A histidine on a helix of the target, the Co-chaperone DjlA N-terminal domain-containing protein from Lachnospiraceae, sits between charged residues and a hydrophobic stretch that leads into a polar loop. The binder is a nanobody, and both chains are numbered sequentially rather than by an antibody scheme. All structures and binding effects here are computed, and none has been tested experimentally.

Target sequence: MLKDDYIMRMINEMIHAVLVLLLGKDSENGEKLELPEVTEDNTFQKLIAMAGEGQINEAENMLWDLLEDNEIKYFQMALLFYDYLNDLDDDVLEQGDFSREEIADGLARVMKLYGYEDMARTFLI

Starting nanobody: QVQLQESGGGLVQAGGSLRLSCAASGSDFNVDVMGWYRQAPGKQREFVAISLDAGPIYAGSVKGRFTISRDNAKNTVYLQMNSLEPEDTAVYYCNVVDRMYFYWGQGTQVTVSA

Co-folded model of the target and the binder:
Amino acid sequence: MLKDDYIMRMINEMIHAVLVLLLGKDSENGEKLELPEVTEDNTFQKLIAMAGEGQINEAENMLWDLLEDNEIKYFQMALLFYDYLNDLDDDVLEQGDFSREEIADGLARVMKLYGYEDMARTFLI
Amino acid sequence: QVQLQESGGGLVQAGGSLRLSCAASGSDFNVDVMGWYRQAPGKQREFVAISLDAGPIYAGSVKGRFTISRDNAKNTVYLQMNSLEPEDTAVYYCNVVDRMYFYWGQGTQVTVSA
């Protein structure tokens, strides 16, 4: 429990930090981060539905196929996907044959792919 | 809603130091991200430093020269700027992220003369 709380906070903080770095140059005072071009995307909604139904590894594999195009939209999609997984209860993750360590590992790999390797190595491993 | 007030900017010679402060009101100790950005004339706003519970993150151009810290009791974030260079000349903006909302200060001018 204590270790899981620490990992969950680290994942959350890193996702928010990367979103600040990506979006901070253009954000306005009082602006809410929503990313509707991602959250309303049919592919993203499918990933979330698969993960919520326990097909977490299948959803992660589908996400990683998209990342081969190396577009910023897919980086944002990955960040929101791992944020969703981080919000799932431990027993939902376990039922999907997934762990909080695997969330951190997946997030670290995405960050390295998009040029945030120093942050990933320093805070996530 | 969070309101931010920067202070500490000014004119300094190259090699000098300045300390920026940013006081936040309407937020508490649980603010997710506090940091600093800067905007030089004719350029886009750029990242300088972020203070996280896990530790600070710095832009490469300022690493080793700038130190970010915060005083949660005062809801204040600081940027200690040492070994200043003319290229550090910019308006410096305080930034806070609280529950996925971005908040910005009005900015404080830092000018570094050769």
């Amino acid at each position: 429990m204590l270790k899981d709380d620490y990992i969950m906070r680290m994942i959350n903080e890193m996702i928010h930090a990367v979103l600040v770095l990506l979006l901070g140059k253009d954000s306005e005072n009082g602006e809410k981060l929503e990313l509707p071009e991602v959250t309303e995307d049919n592919t993203f909604q499918k990933l979330i539905a698969m993960a919520g139904e326990g097909q977490i590894n299948e959803a992660e594999n589908m996400l990683w196929d998209l990342l081969e195009d190396n577009e910023i939209k897919y980086f944002q999609m990955a960040l929101l996907f791992y944020d969703y997984l981080n919000d799932l209860d431990d027993d939902v993750l376990e039922q999907g044959d997934f762990s909080r360590e695997e969330i951190a590992d997946g997030l670290a790999r995405v960050m390295k792919l998009y040029g945030y390797e120093d942050m990933a190595r320093t805070f996530l491993i | 809603q969070v309101q931010l007030q920067e202070s500490g900017g000014g004119l300094v010679q190259a090699g000098g130091s300045l300390r920026l402060s940013c006081a936040a009101s309407g937020s508490d100790f649980n603010v997710d991200v506090m940091g600093w950005y800067r905007q030089a004339p004719g350029k886009q706003r750029e990242f300088v430093a972020i203070s996280l519970d896990a530790g600070p993150i710095y832009a490469g151009s300022v690493k080793g020269r700038f130190t970010i810290s915060r005083d949660n009791a005062k809801n204040t974030v600081y940027l200690q700027m040492n070994s200043l260079e003319p290229e550090d000349t910019a308006v410096y903006y305080c930034n806070v992220v609280d529950r996925m909302y971005f908040y910005w200060g009005q900015g404080t001018q830092v000018t570094v003369s050769a």

Each candidate is built on and compared with the reference, the best design so far. Substitutions are always in the binder.

## Aromatics across the CDRs

Problem: Would V33Y+A54Y+V97W outcompete the starting design for the target?

Solution: No, it is predicted to lose heavily. Originally, V33 grazes target H16 and V20, A54 meets target M10, E13 and F123, and V97 rests on target V20. The candidate has no reliable pose, perhaps because large rings crowd these small sites.

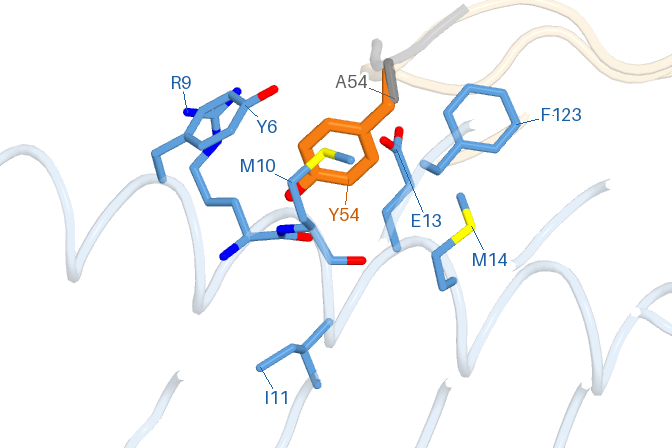
A54Y, overlaid on the reference pose near target M10, E13 and F123, with the old side chain gray, the new orange and target residues blue. In every panel, a dashed line is a polar contact in that particular model; only those that persist from model to model count as bonds in the text.

## Positions 55 and 97

Problem: What does G55N+V97I do to binding?

Solution: It sharply weakens predicted binding. In the reference, G55 in CDR2 brushes target F123 and V97 in CDR3 meets target V20. The additions are modest, and the old contacts do not explain why no dependable pose emerges.

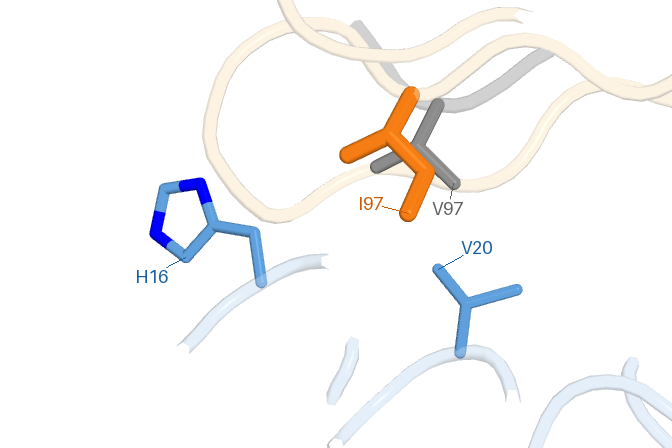
V97I beside target H16 and V20.

## Hydrophobic bulk

Problem: Is complex formation favoured or disfavoured by L52F+G55A+D98L?

Solution: Disfavoured, in the model. In CDR2, F52 keeps leucine's contact with target A17 but trades target E13 for F123, which binder I57 loses. A55 only skims target T122, and position 98 stays uninvolved. The ring may displace packing more than add to it.

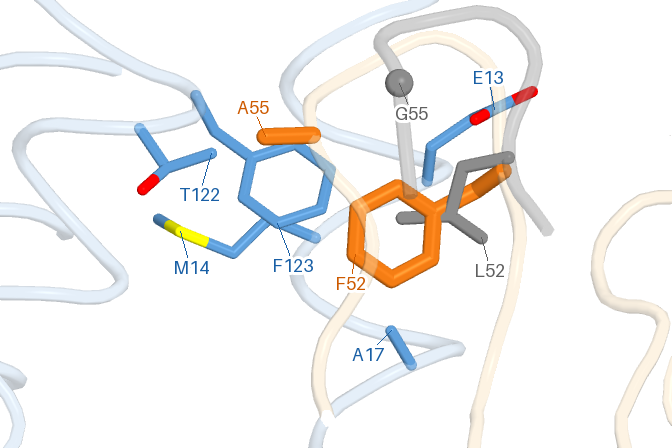
L52F+G55A near target E13, A17, T122 and F123.

## Methionines and a hydroxyl

Problem: If I57M+N95M+Y101F were adopted, would it be worth keeping?

Solution: No, predicted binding declines steeply. In the reference, I57 lies against target M119 and F123, N95 grazes target V20, and Y101 leans on target K32. No credible pose remains to show whether the flexible methionines or the missing hydroxyl matter.

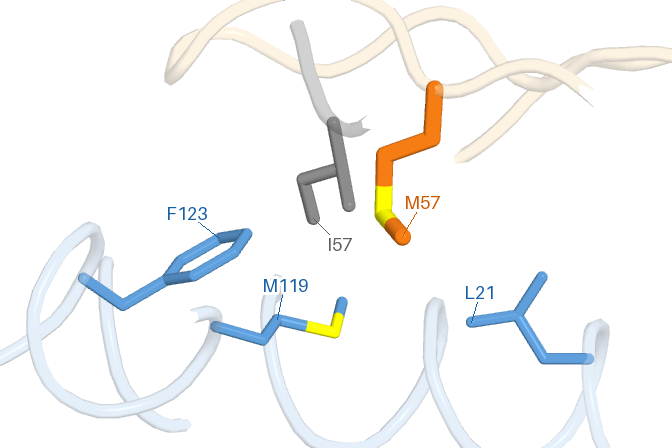
I57M near target L21, M119 and F123.

## Positions 52 and 103

Problem: For binding, is L52G+Y103L an upgrade or a downgrade?

Solution: A large predicted downgrade, without a settled pose. Glycine removes the side chain covering target E13 and A17, while leucine replaces the CDR3 ring over target G30. Both plausibly cost packing.

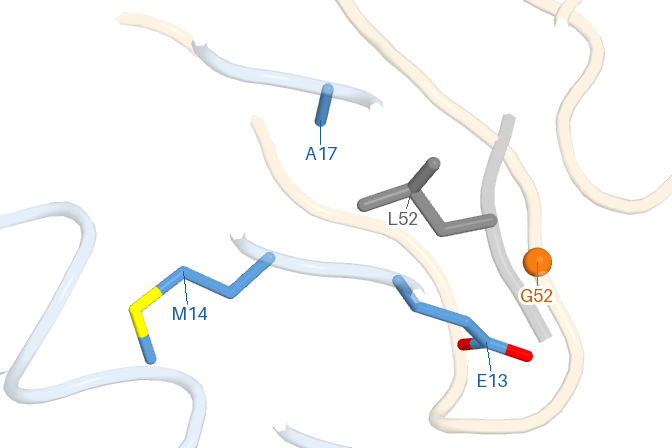
L52G beside target E13, M14 and A17.

## Along CDR3

Problem: Which way does N95D+Y101V+F102A shift affinity?

Solution: Likely far downward, and the pose is uncertain. Alanine removes a ring that meets target V20, L23, S27 and L33. Valine shortens the side chain at target K32, and aspartate puts charge near nonpolar target V20. Any could contribute.

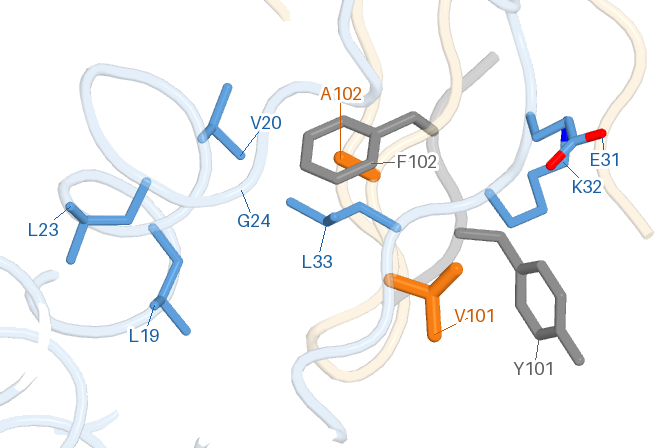
F102A+Y101V near target V20, L23, K32 and L33.

## Leucines in CDR1 and CDR3

Problem: Would V33L+Y101L+F102L outcompete the reference?

Solution: Yes, it is predicted to, and it becomes the reference. Binder L33 packs against target H16, which valine only grazed. L101 still meets target K32. L102 sheds some of the ring's contacts but keeps target L33 and the backbone hydrogen bonds to target G30 and E31. Better coverage of the histidine may help, though no substitution is tested alone.

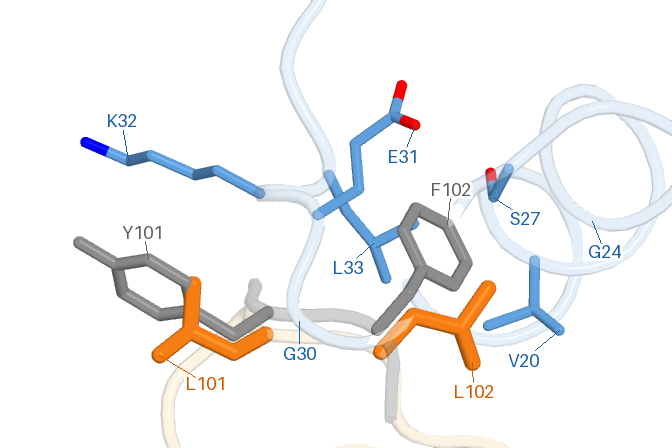
F102L+Y101L along target G30, E31, K32 and L33.

## Proline and tryptophan

Problem: What does N30P+L101W do to binding?

Solution: It weakens modelled binding. W101 extends from target K32 onto G30 and E31, but framework Y37 stops packing against target G24. Position 30 has no lasting contact either way, although proline could reshape CDR1.

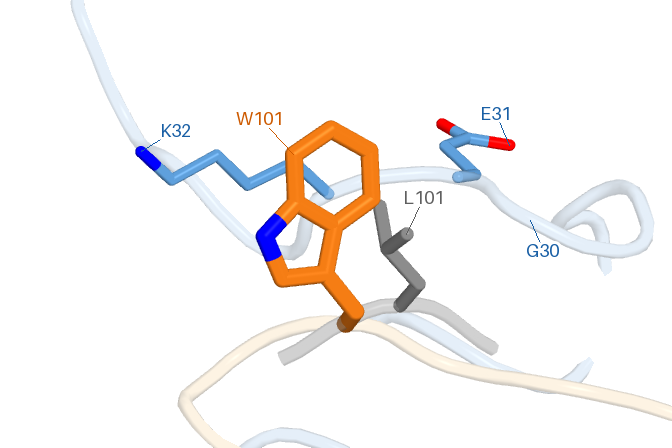
L101W beside target G30, E31 and K32.

## The aspartates at 32 and 53

Problem: Is complex formation favoured or disfavoured by D32Y+D53K?

Solution: Strongly disfavoured, by prediction, with no reliable pose. In the reference, D32 brushes target H16, and D53 bonds through its backbone to target E13 despite their like charges. Lysine removes that repulsion but might meet another from target R9; tyrosine might crowd the histidine.

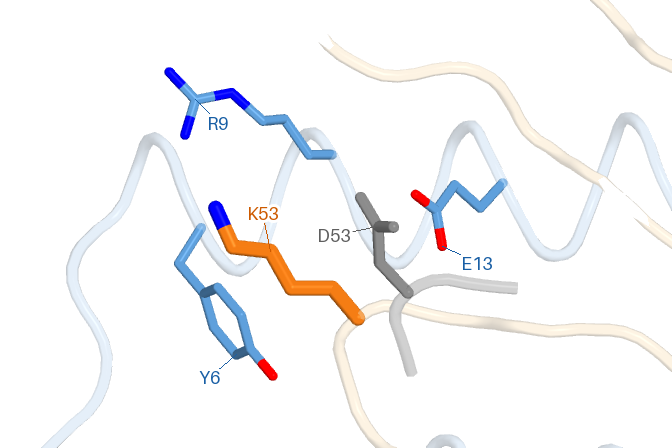
D53K near target Y6, R9 and E13.

## Replacing leucines 33 and 52

Problem: If L33R+L52Y were adopted, would it be worth keeping?

Solution: No, expected binding falls sharply and the pose is unresolved. The reference leucines cover target H16 and target E13, A17 and F123, respectively. Larger, more polar groups may fit this helix face poorly.

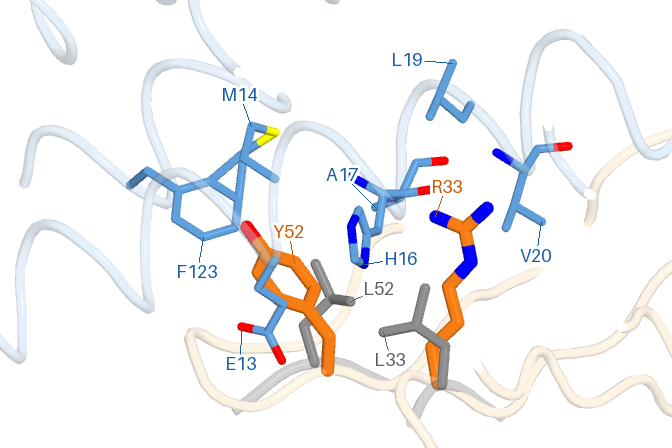
L33R+L52Y, overlaid on the reference pose near target E13, H16, A17 and F123.

## Shorter side chains

Problem: Is L33N+N95A an upgrade or a downgrade?

Solution: A steep downgrade in the model, which finds no convincing pose. Asparagine swaps the hydrocarbon against target H16 for an amide, and alanine trims a residue skimming target V20. Lost nonpolar packing is a plausible cause.

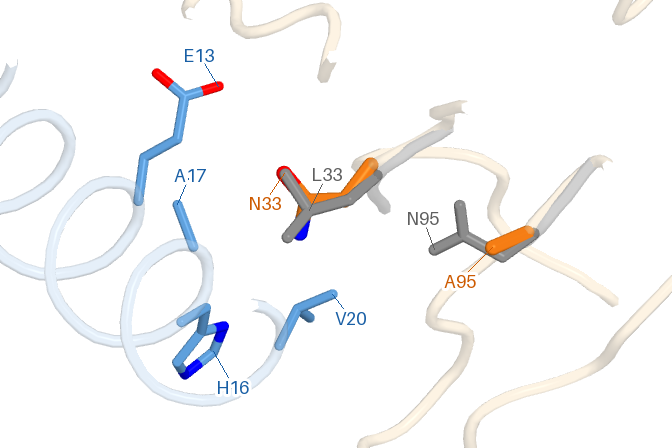
L33N+N95A, overlaid on the reference pose near target H16, A17 and V20.

## Enlarging CDR2

Problem: Which way does I50Y+L52F+A54R shift affinity?

Solution: Likely well downward. In the reference, I50 meets target V20, L52 covers target A17, and both L52 and A54 touch target E13 and F123. No firm pose survives, suggesting too little room to enlarge them all.

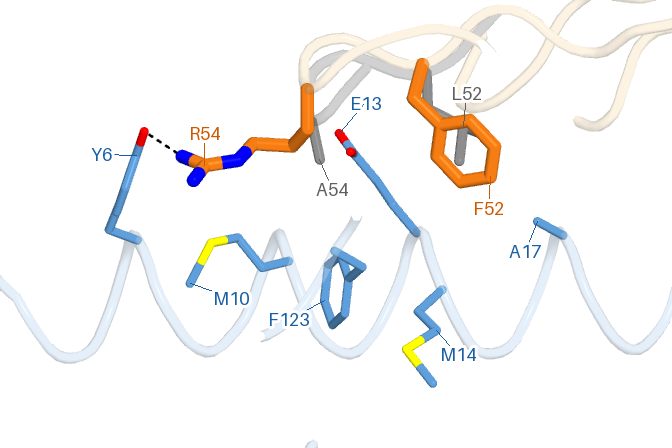
A54R+L52F near target M10, E13, A17 and F123.

## Positions 57 and 102

Problem: Would I57V+L102Y outcompete the reference?

Solution: No, it is expected to lose by far, and its pose is unclear. Valine shortens the reach toward target M119. Phenylalanine fits at 102 in the starting design, so any trouble from tyrosine near target L33 may involve its hydroxyl.

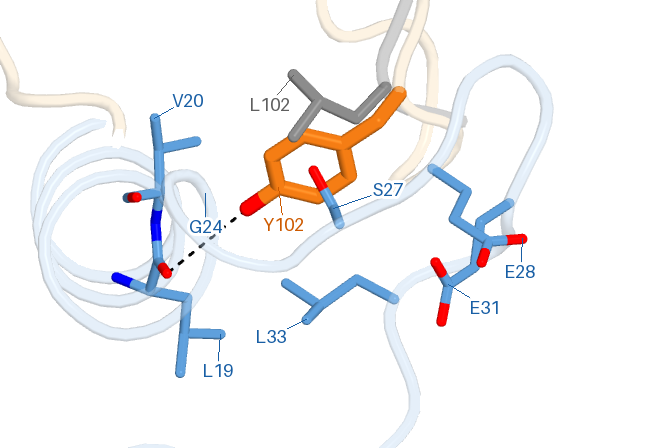
L102Y near target V20, S27 and L33.

## Rings and a methionine

Problem: What does L52F+A54H+L102M do to binding?

Solution: It greatly weakens predicted binding. H54 adds target M10 and hydrogen-bonds to target E13, while M102 keeps its backbone bonds and adds target V20, G24 and S27. F52, however, retains only target F123. Leaving target E13 and A17 may outweigh the additions.

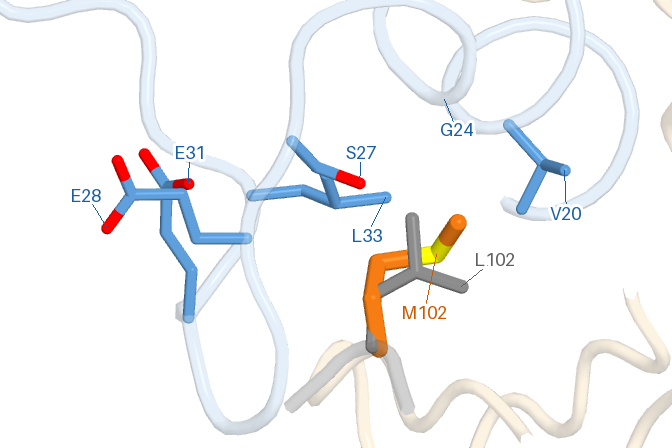
L102M near target V20, G24, S27 and L33.

## Valines and a tyrosine

Problem: Is complex formation favoured or disfavoured by D32V+V97Y+L102V?

Solution: Heavily disfavoured, as computed, with no trustworthy pose. Valine removes the carboxylate beside target H16. Reference V97 and L102 both touch target L33, and enlarging one while shortening the other may spoil that fit.

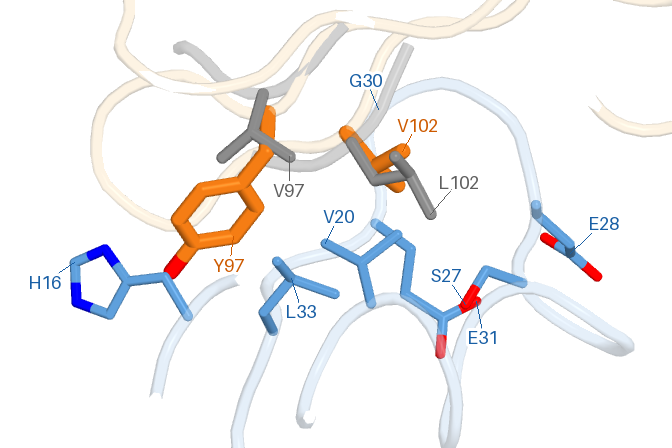
L102V+V97Y, overlaid on the reference pose near target H16, V20 and L33.

## Moving an acidic group

Problem: If I50V+D53W+V97E were adopted, would it be worth keeping?

Solution: Not especially; predicted binding barely changes, and the reference stays. W53 packs against target Y6 and R9 and keeps the backbone bond to target E13. E97 leaves target L33 to hydrogen-bond with target H16. These gains may be offset as V50 loses target V20 and framework Y37 and R45 lose hydrogen bonds to the target backbone.

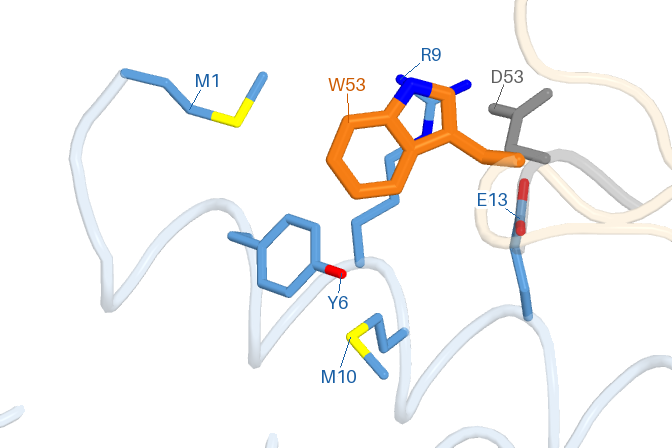
D53W near target Y6, R9 and E13.

## Glutamine, leucine and proline

Problem: Is L33Q+D53L+L102P an upgrade or a downgrade?

Solution: A major predicted downgrade, lacking a reliable pose. Proline has no backbone NH, so it probably disrupts the pairing with target G30 and E31. Glutamine also makes the contact at target H16 polar, while leucine removes the charge beside target E13.

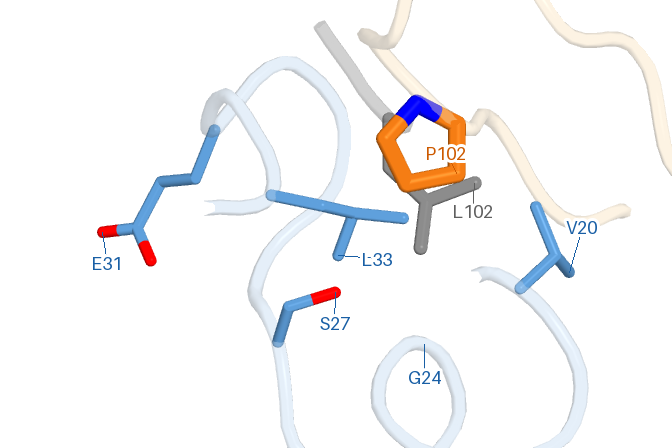
L102P near target S27, E31 and L33.

## Positions 52, 101 and 103

Problem: Which way does L52M+L101Q+Y103P shift affinity?

Solution: Likely sharply downward, with the pose in doubt. Methionine changes the shape against target A17, and glutamine replaces leucine at target K32. Proline removes the ring over target G30 and may distort the adjoining backbone pairing.

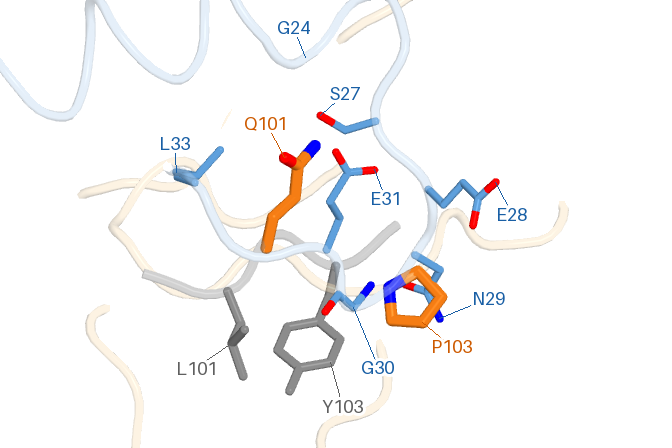
L101Q+Y103P, overlaid on the reference pose near target N29, G30 and E31.

## The CDR3 tip

Problem: Would M100R+L101Y outcompete the reference?

Solution: Yes, the model puts it ahead, and it becomes the reference. Like methionine, R100 packs against target H16 and pairs its backbone with target L33. Its long, charged side chain also hydrogen-bonds to target N12 and H16 and forms a salt bridge with target D83. Restored Y101 meets target K32 as leucine did, so arginine is the likelier contributor, though it is not tested alone.

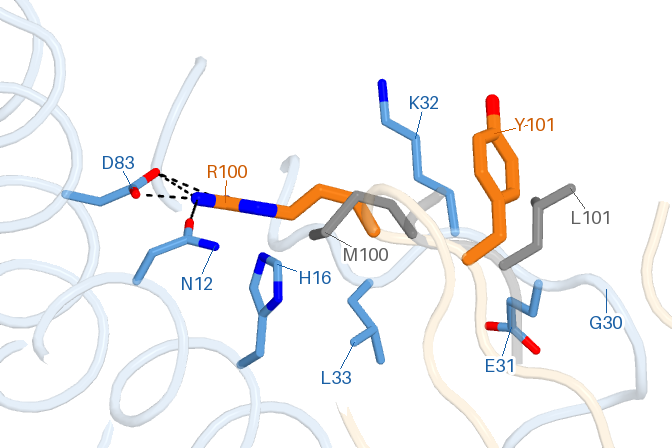
M100R+L101Y near target N12, H16, K32 and D83.

## What the target wants

The best design carries V33L+M100R+F102L. It is predicted to bind far better than the start, with a moderately confident interface.

Final nanobody: QVQLQESGGGLVQAGGSLRLSCAASGSDFNVDLMGWYRQAPGKQREFVAISLDAGPIYAGSVKGRFTISRDNAKNTVYLQMNSLEPEDTAVYYCNVVDRRYLYWGQGTQVTVSA

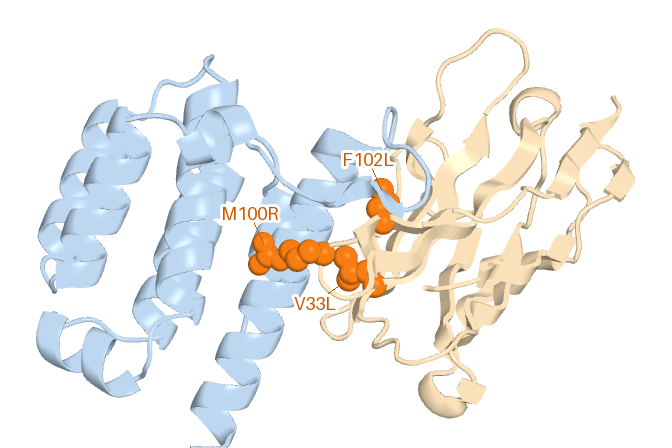
The final complex, with the target pale blue, the binder pale orange and side chains differing from the start as orange spheres.

The predictions favour surrounding target H16 with binder D32 for hydrogen bonding, leucine at 33 and valine at 97 for packing, and arginine at 100, which also reaches target N12 and D83. They favour leucine at 102 and an intact CDR3 backbone paired with target G30, E31 and L33, with tyrosine or leucine at 101 against target K32.

In CDR2, the models prefer aliphatic I50, L52 and I57 against target A17, V20, L21 and M119. Framework Y37, R45 and W104 hold the target backbone from V20 to N29.

Candidates that replace L52, put polar residues at binder 33, add aromatics at 97 or introduce proline into CDR3 are all predicted to bind worse. Because substitutions come in groups, these are patterns to avoid rather than verdicts on single residues.